# Side-chain substitutions in a nanobody against an archaeal peroxiredoxin

A phenylalanine on one of the target's β-strands gave this site its character, forming a nonpolar patch with nearby leucine, valine and proline residues, bordered by arginines and aspartates. The target was an archaeal thioredoxin-dependent peroxiredoxin, from a family of peroxide-reducing enzymes, and the binder was a 121-residue nanobody. Binding was never measured; every structure and outcome here was computed.

Target sequence: MASLLAPGTVAPDFTARDQDGNPVRLEDLRGRPVVLYFYPADDTPGCTREACAFRDRIEAFRSAGALVFGVSTQDEASHREFRDKYALNFPLLADPTKELSRRYNALGLLGVAKRVTYVIGPEGTIRAAFQKVDPKAHEREALRAVAAIQGGTP

Starting nanobody: QVQLQESGGGLVQAGGSLRLSCAASGRTFYGYTFGWFRQAPGTEREFVAAIDWYFDKTYYADSVKGRFTISIDKAKNTVYLQMNSLKPEDTAVYYCAASRSYSDPRDMKYWGQGTQVTVSS

Co-folded model of the target and the binder:
């Protein structure tokens, strides 16, 4: 299994579409911290808990100037249903070609994304990378890493 | 790069309404702040309103609060300025502007060509 991309690594560039077909290009996000979290599948218990944790704390990410994106290998229609069902308030990126997941060493053996999270600094380098068993730990660790970028205490 | 095109300007009676549109180059602008500015002849360009694309956080100049509303249609990559209760003092060329959000948003990097709004008494 490929290990996570290390902190200090230039985050691989990508262009992906969100649940509404809008293109999202990593290079366009320079100037803000980016939380890019990968998850196996829409509307499953663990992935729902993870997405809802980010949803419920979105104001904390806003206050820290950070943008949150979820990524799975399902298509835009699946993401739209997931977004609508749980009132998610951040974009979900479709990766049906699996290339985004592969570039981030986040593609699992079954062709779905692993549950891994990257925090990318405003300069475009990886500042934190983690893979936690607890789906809710991803929101907490991502926010801690974003706070560290601003020089604040966790 | 980023291209912005305003539309919706024109002549309107005092007390009337206009809606300005700003079409961005067909991409998603997560990470950007968009703004409207205006400039009357012989004056400096002044801030009117701004909106953060991702969070929908809005900001208004005191002179337009309660009368103007900035909004986004993210699916159409379009920013709007709904102008109600217009006054002759609102007569100006209105410009759409954009900047990346982690730089000073008052230092807008990208500008449209402007659209004329004229409010007659």
């Amino acid at each position: 299994m490929a290990s996570l991309l290390a902190p200090g690594t230039v985050a691989p560039d990508f262009t992906a579409r969100d649940q509404d077909g809008n293109p999202v290009r990593l290079e366009d996000l320079r100037g803000r911290p980016v939380v890019l979290y990968f998850y196996p599948a829409d509307d499953t218990p663990g992935c729902t808990r993870e997405a809802c944790a980010f949803r419920d704390r979105i104001e904390a990410f806003r206050s820290a100037g950070a943008l949150v994106f979820g990524v799975s290998t399902q298509d835009e229609a699946s993401h739209r249903e997931f977004r609508d069902k749980y009132a998610l308030n951040f974009p979900l990126l479709a990766d049906p070609t699996k290339e985004l997941s592969r570039r981030y060493n986040a593609l699992g053996l079954l062709g779905v994304a692993k549950r891994v999270t990257y925090v990318i600094g405003p300069e475009g380098t990886i500042r934190a990378a983690f893979q936690k068993v607890d789906p809710k730990a991803h929101e907490r660790e991502a926010l801690r890493a974003v706070a560290a970028i601003q020089g604040g205490t966790p | 790069q980023v291209q912005l095109q305003e539309s919706g300007g024109g002549l309107v009676q005092a007390g009337g309404s206009l809606r300005l549109s700003c079409a961005a180059s067909g991409r998603t602008f997560y990470g950007y702040t968009f703004g409207w500015f205006r400039q009357a002849p012989g004056t400096e360009r002044e801030f009117v309103a701004a909106i953060d694309w991702y969070f929908d956080k809005t900001y208004y100049a005191d002179s337009v609060k309660g009368r103007f509303t900035i909004s986004i249609d993210k699916a159409k990559n379009t920013v709007y300025l709904q102008m109600n209760s217009l006054k002759p003092e609102d007569t100006a060329v209105y410009y759409c502007a954009a900047s990346r959000s982690y730089s000073d948003p008052r230092d807008m990097k990208y500008w449209g060509q402007g659209t004329q709004v004229t409010v007659s008494s």

Residues are numbered sequentially along each chain, without an antibody numbering scheme. All substitutions were made in the binder, and each design was built on the running best and compared with it.

## 1. Thr28→His + Phe55→Asp

In the starting binder, Thr28 of CDR1 rested on target Val24, and Phe55 of CDR2 lay against target Arg62 and Leu67. Following Thr28→His + Phe55→Asp, predicted binding was reduced, and the starting design was retained. No reliable complex emerged. Histidine may have been too bulky, or aspartate too polar beside the leucine, but the effects could not be separated.

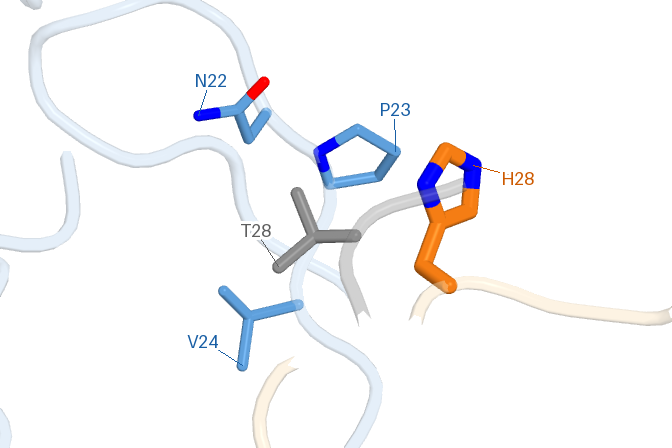
Thr28→His near target Asn22, Pro23 and Val24, with the old side chain gray, the new one orange and target residues blue. Dashes in these pictures mark polar contacts in a single prediction; the discussion ignores those that don't recur across predictions.

## 2. Tyr54→Met + Phe55→Met

Binder Tyr54, in CDR2, touched target Leu67 and Pro91 and hydrogen-bonded to the Val68 backbone, while binder Phe55 met target Arg62 and Leu67. Predicted affinity fell sharply, and the pair was discarded. The binder's placement became uncertain. Methionine is hydrophobic but lacks a flat ring and a hydroxyl, so nonpolar character alone was probably insufficient at one or both positions.

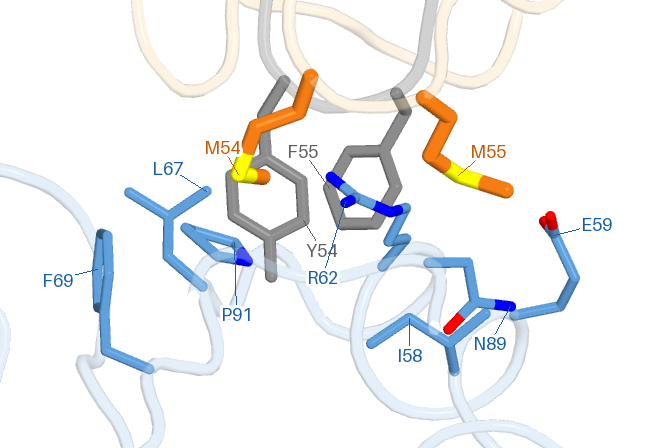
Tyr54→Met + Phe55→Met with target Ile58, Arg62, Leu67, Phe69 and Pro91.

## 3. Tyr30→Lys

Binder Tyr30, in CDR1, covered target Val24, Phe69 and Pro91 and hydrogen-bonded to Asp18. Tyr30→Lys was predicted to be strongly unfavorable for binding and was rejected. No dependable pose was found. Although lysine could in principle pair with the aspartate, a flexible, charged chain was probably a poor cover for the nonpolar patch.

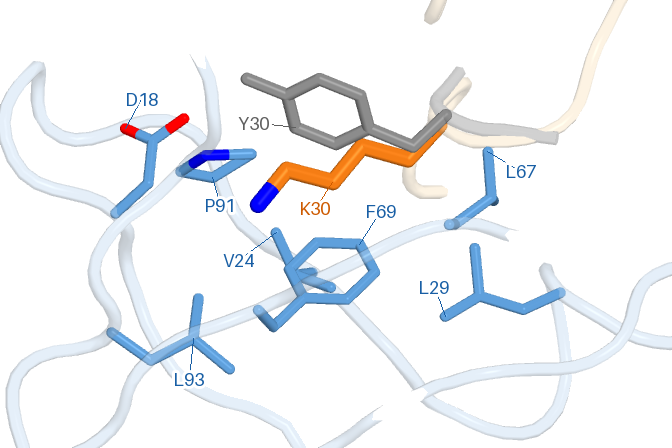
Tyr30→Lys, laid onto the earlier pose, with target Asp18, Val24, Phe69 and Pro91.

## 4. Asp52→Tyr + Tyr54→Ser

Binder Asp52, in CDR2, only grazed target Arg32, whereas binder Tyr54 engaged target Leu67, Pro91 and the Val68 backbone. After these substitutions, modelled binding was much reduced, and neither was kept. The complex could not be placed with confidence. Serine may have left the tyrosine's space unfilled, and the new ring at position 52 may have crowded the arginine.

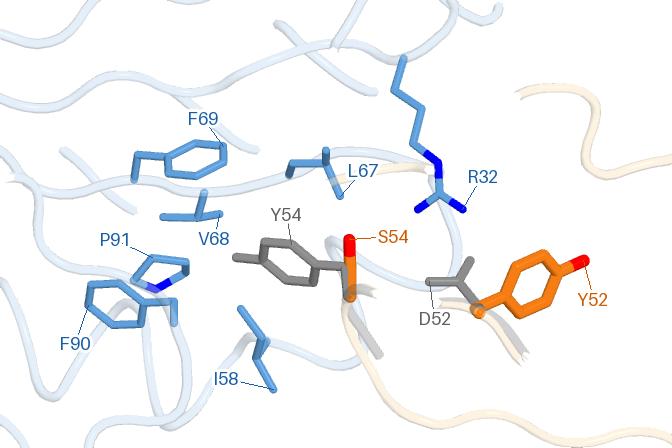
Asp52→Tyr + Tyr54→Ser, laid onto the earlier pose, with target Arg32, Leu67, Val68 and Pro91.

## 5. Phe55→Arg + Tyr102→Phe

Binder Phe55 contacted target Arg62 and Leu67, and Tyr102 of CDR3 leaned on target Gly31 and Arg32. Expected affinity dropped steeply, leaving the running best unchanged. No trustworthy pose remained. Repulsion between the new arginine and target Arg62 was a plausible cause, although loss of the tyrosine hydroxyl could also have contributed.

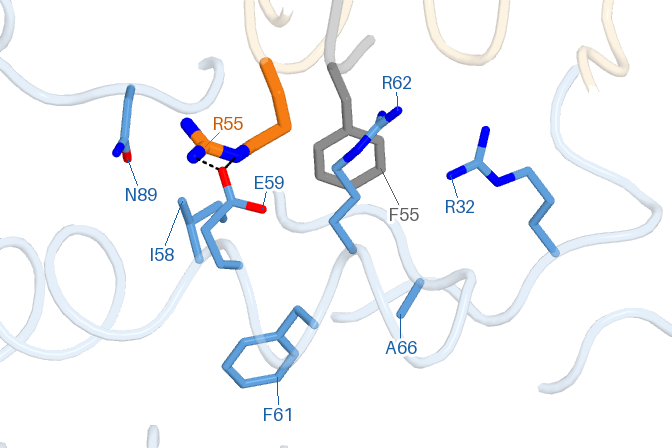
Phe55→Arg with target Arg32, Ile58, Phe61 and Arg62.

## 6. Thr28→Leu + Tyr30→Ser

Both binder residues touched target Val24, and Tyr30 also reached target Asp18, Phe69 and Pro91. The combination was computed to be highly unfavorable for binding and was set aside. Its binding mode was unresolved. Removing the tyrosine ring probably uncovered the nonpolar patch, but the leucine might also have fitted poorly.

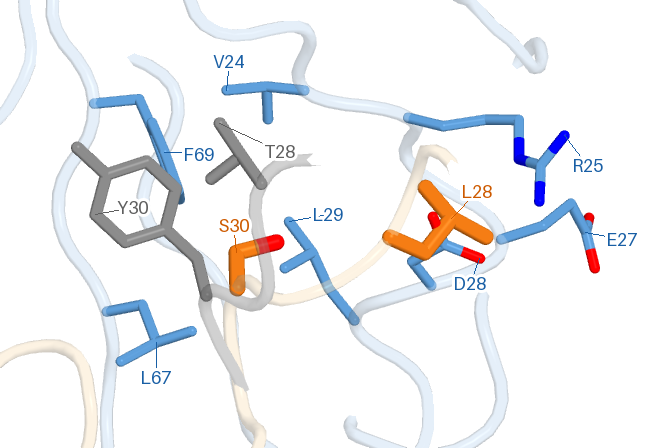
Thr28→Leu + Tyr30→Ser, laid onto the earlier pose, with target Val24, Arg25, Asp28 and Phe69.

## 7. Thr28→Ser

Binder Thr28 had target Val24 as its only partner. Following Thr28→Ser, predicted binding was enhanced, and this design became the running best.

Ser28 sat against target Pro23 and Val24 and hydrogen-bonded to the Arg25 backbone. It also bonded to target Asp28 through both its side chain and its backbone. Elsewhere, binder Arg100 lost its hydrogen bonds to the backbone of target Asp28 and Arg30. Serine is threonine without a methyl group, and shedding that group probably let the hydroxyl settle closer to these polar partners.

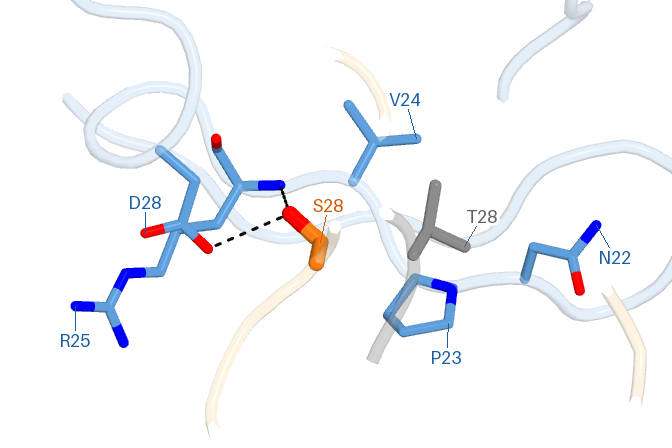
Thr28→Ser with target Pro23, Val24, Arg25 and Asp28.

## 8. Phe55→Ala

The ring of binder Phe55 spanned target Arg62 and Leu67. Predicted affinity declined markedly with alanine, so phenylalanine stayed.

Ala55 still touched target Arg62 but no longer reached Leu67. Binder Ser28 lost contact with target Val24, and binder Tyr54 with target Phe69, although binder Arg100 regained its bond to the target's Arg30 backbone. The ring therefore seemed both to fill space and to steady the wider interface.

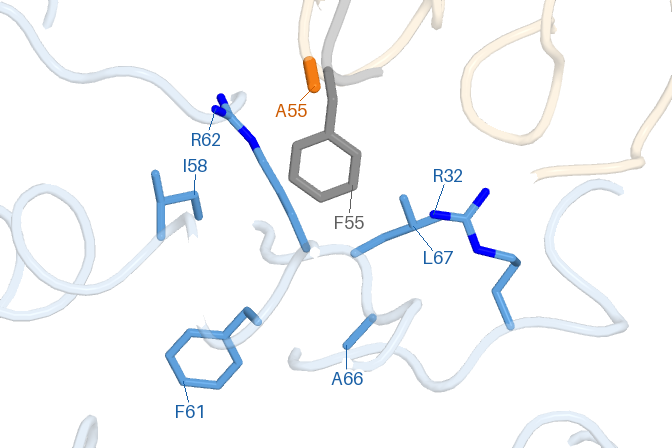
Phe55→Ala with target Ile58, Phe61, Arg62 and Leu67.

## 9. Asp52→Trp

In the running best, binder Asp52 formed a salt bridge with target Arg32. Asp52→Trp was predicted to be very unfavorable for binding and was dropped. No convincing complex was obtained. Tryptophan removed the negative charge and added considerable bulk, either of which could have disrupted the fit around the arginine.

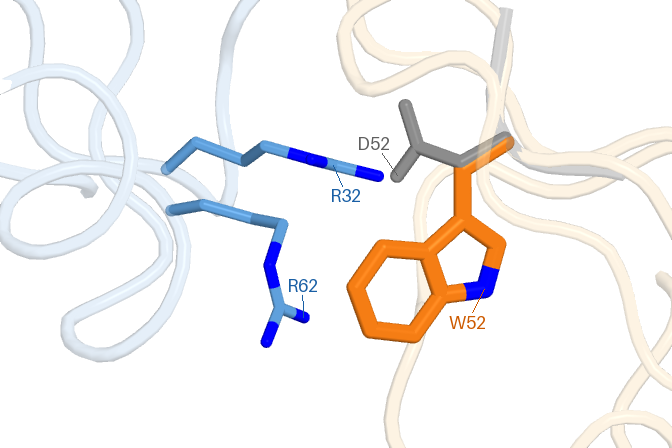
Asp52→Trp, laid onto the earlier pose, with target Arg32 and Arg62.

## 10. Tyr54→Leu

Binder Tyr54 now lay against target Leu67, Val68, Phe69 and Pro91, still hydrogen-bonded to the Val68 backbone. With leucine in its place, computed binding was greatly reduced, and tyrosine was retained. The pose was poorly defined. Leucine suits nonpolar surroundings, but it probably could not match the ring's reach, and its side chain cannot hydrogen-bond.

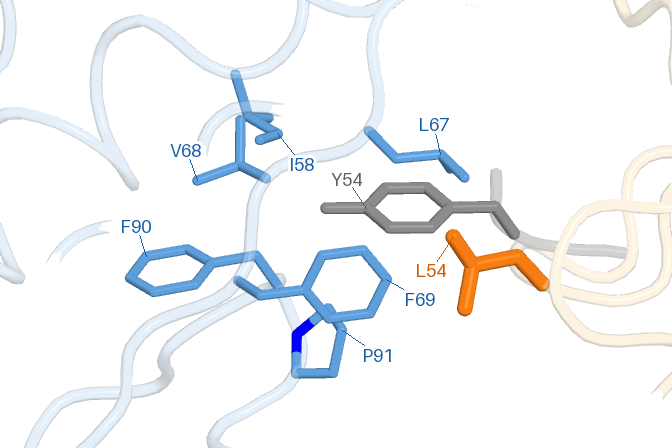
Tyr54→Leu with target Leu67, Val68, Phe69 and Pro91.

## 11. Tyr54→Asp

Aspartate replaced the same binder tyrosine, with its nonpolar contacts and its bond to the target's Val68 backbone. Modelled affinity went far down, and the substitution was rejected. The binder had no well-supported placement. Burying a short, charged group here would be costly. Together with the leucine result, this suggested that the position needed a long aromatic side chain, perhaps with its polar tip.

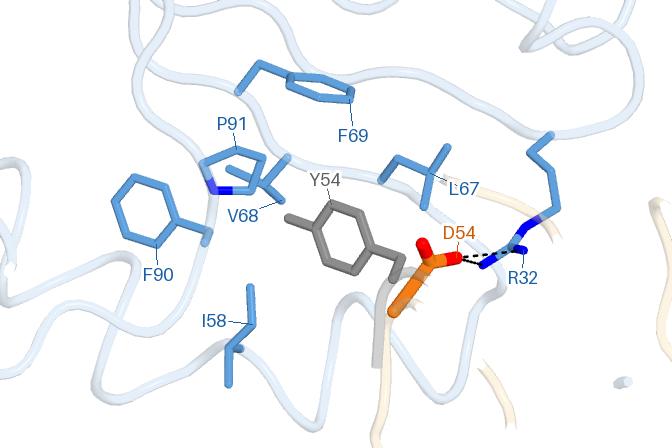
Tyr54→Asp with target Leu67, Val68, Phe69 and Pro91.

## 12. Tyr30→Asn + Tyr102→Arg

Binder Tyr30 linked target Asp18 with Val24, Phe69 and Pro91, while binder Tyr102 now rested on target Arg32 and Gly65. The pair was predicted to be strongly unfavorable for binding and was not carried forward. No reliable pose was recovered. Asparagine probably covered too little of the patch, and the new arginine may have repelled target Arg32; neither effect was isolated.

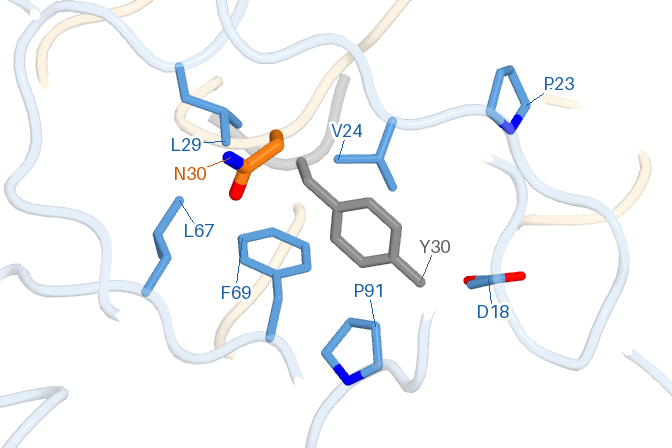
Tyr30→Asn, laid onto the earlier pose, with target Asp18, Val24, Phe69 and Pro91.

## 13. Ser28→Val

Binder Ser28 touched target Pro23 and Val24 and hydrogen-bonded to Asp28 and the Arg25 backbone. Following Ser28→Val, predicted binding was severely reduced, so serine remained. The complex was too uncertain to assign contacts. Valine restored threonine's branching without its hydroxyl, which probably both crowded the site and removed hydrogen bonds.

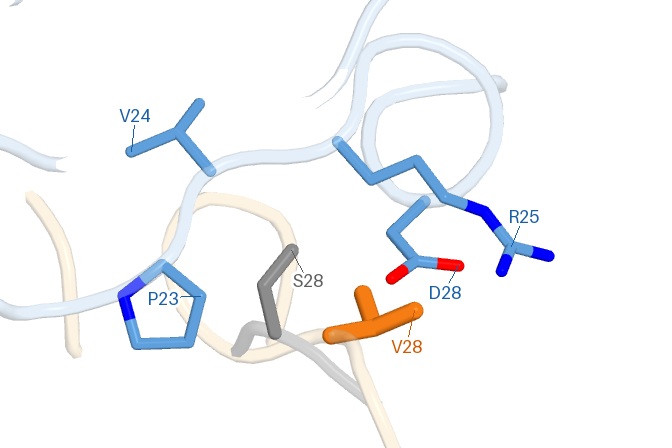
Ser28→Val, laid onto the earlier pose, with target Pro23, Val24, Arg25 and Asp28.

## 14. Phe55→Trp

Binder Phe55 lay on target Arg62, in a helix, and Leu67, in a strand. Predicted affinity rose with tryptophan, and this design became the running best.

Trp55 kept both contacts and extended to target Ile58, while binder Tyr54 gave up its packing against target Val68. The larger ring probably covered more of the nonpolar surface between helix and strand, consistent with the opposite effect of alanine.

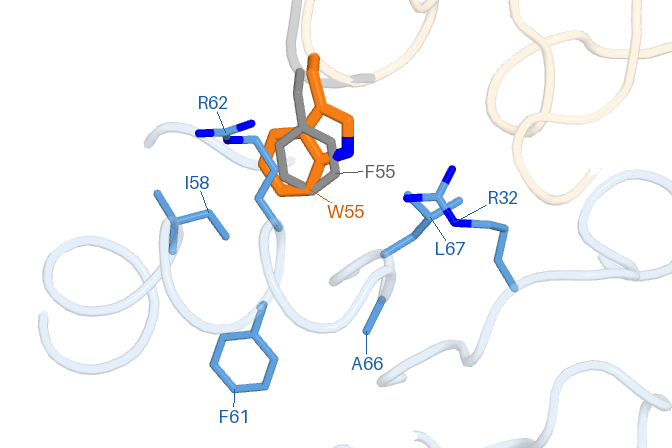
Phe55→Trp with target Ile58, Phe61, Arg62 and Leu67.

## 15. Arg27→Phe + Ser103→Arg

Binder Arg27, in CDR1, rested against target Asp28, and Ser103, in CDR3, had no persistent target contact. The combination was computed to be favorable for binding, and both substitutions entered the running best.

Phe27 lay against target Thr15 and Arg25, and Arg103 hydrogen-bonded to target Gln150. Binder Tyr30 also gained packing and a hydrogen bond with target Asn22. An uncharged ring may have suited the neighborhood of target Arg25, and arginine's length may have brought a new partner within reach. Neither substitution was tested alone, so the credit could not be divided.

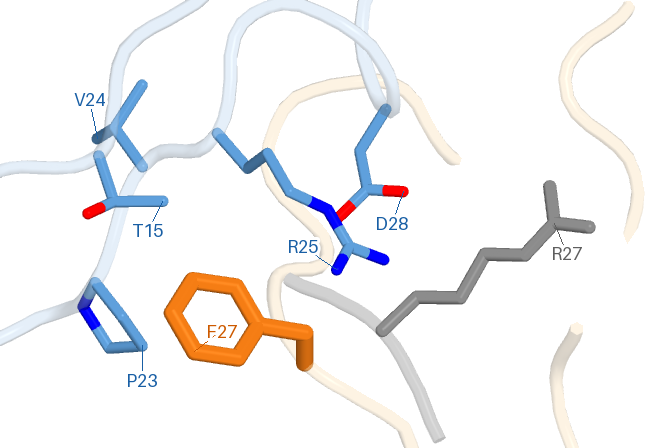
Arg27→Phe with target Thr15, Arg25 and Asp28.

## 16. Ser28→Ile

Binder Ser28 still sat on target Pro23 and Val24, bonded to Asp28 and the Arg25 backbone. After Ser28→Ile, expected binding was much reduced, and serine was kept.

Ile28 touched target Pro23, Val24 and Arg25 but made none of the hydrogen bonds. Binder Phe27 lost both its contacts, and binder Tyr30 lost its bond to target Asn22 while gaining packing against Asp18. Binder Arg100 formed a salt bridge with target Asp28 but approached the like-charged Arg25. The bulky, branched side chain appeared to have displaced CDR1.

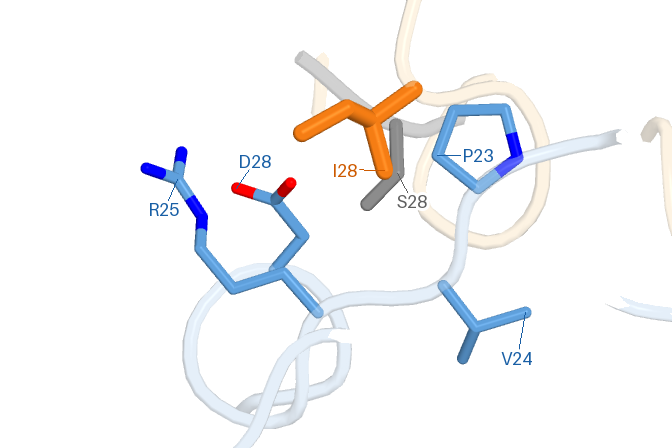
Ser28→Ile with target Pro23, Val24, Arg25 and Asp28.

## 17. Arg100→Lys

Binder Arg100, in CDR3, hydrogen-bonded to the backbone of target Glu27. Predicted affinity was essentially level with lysine, and the running best kept its arginine. Lys100 preserved the bond and added contact with target Asp28, suggesting that either long, basic side chain could serve.

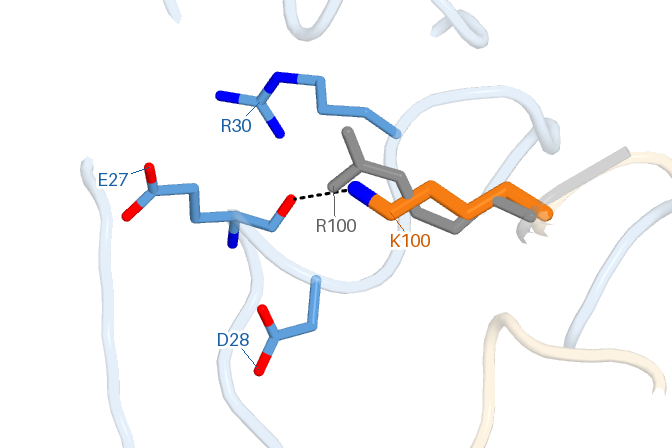
Arg100→Lys with target Glu27, Asp28 and Arg30.

## What the target favored

The best overall was design 15, carrying Arg27→Phe + Thr28→Ser + Phe55→Trp + Ser103→Arg. Its interface was modelled with confidence, and its predicted binding far exceeded that of the starting nanobody.

Final sequence: QVQLQESGGGLVQAGGSLRLSCAASGFSFYGYTFGWFRQAPGTEREFVAAIDWYWDKTYYADSVKGRFTISIDKAKNTVYLQMNSLKPEDTAVYYCAASRSYRDPRDMKYWGQGTQVTVSS

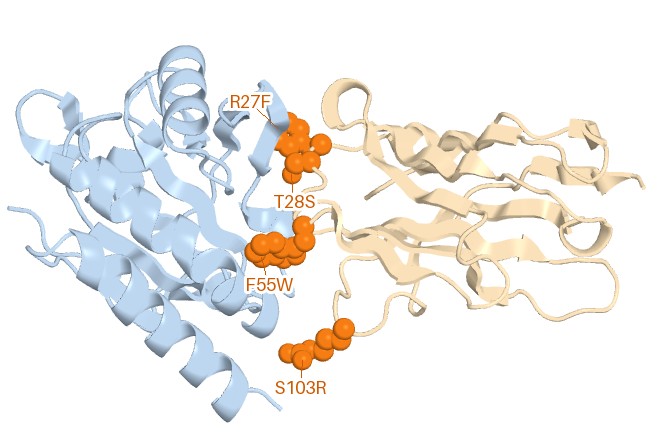
The final complex, with the target pale blue, the binder pale orange and side chains that differ from the start as orange spheres.

The predictions favored three aromatic binder residues at the core. Tyr30 and Tyr54 shared target Phe69 and Pro91, and each also made hydrogen bonds: Tyr30 to target Asp18 and Asn22, and Tyr54 to the target's Val68 backbone. Position 55 preferred a large ring, with tryptophan covering target Ile58, Phe61, Arg62 and Leu67 in the final model.

Around this core, the predictions favored a small, unbranched hydroxyl side chain at binder position 28 and retention of Asp52 opposite target Arg32. Binder Phe27 and Arg103 were supported as a pair, position 100 accepted arginine or lysine, and Tyr102 was never varied alone.

The changes to avoid, by these predictions, were replacing either core tyrosine with a nonaromatic residue, shrinking position 55, putting branched hydrophobic residues at 28 and exchanging Asp52 for a bulky ring. Added positive charge at 55 or 102, beside the target's arginines, also appeared unpromising, although that evidence came only from paired substitutions.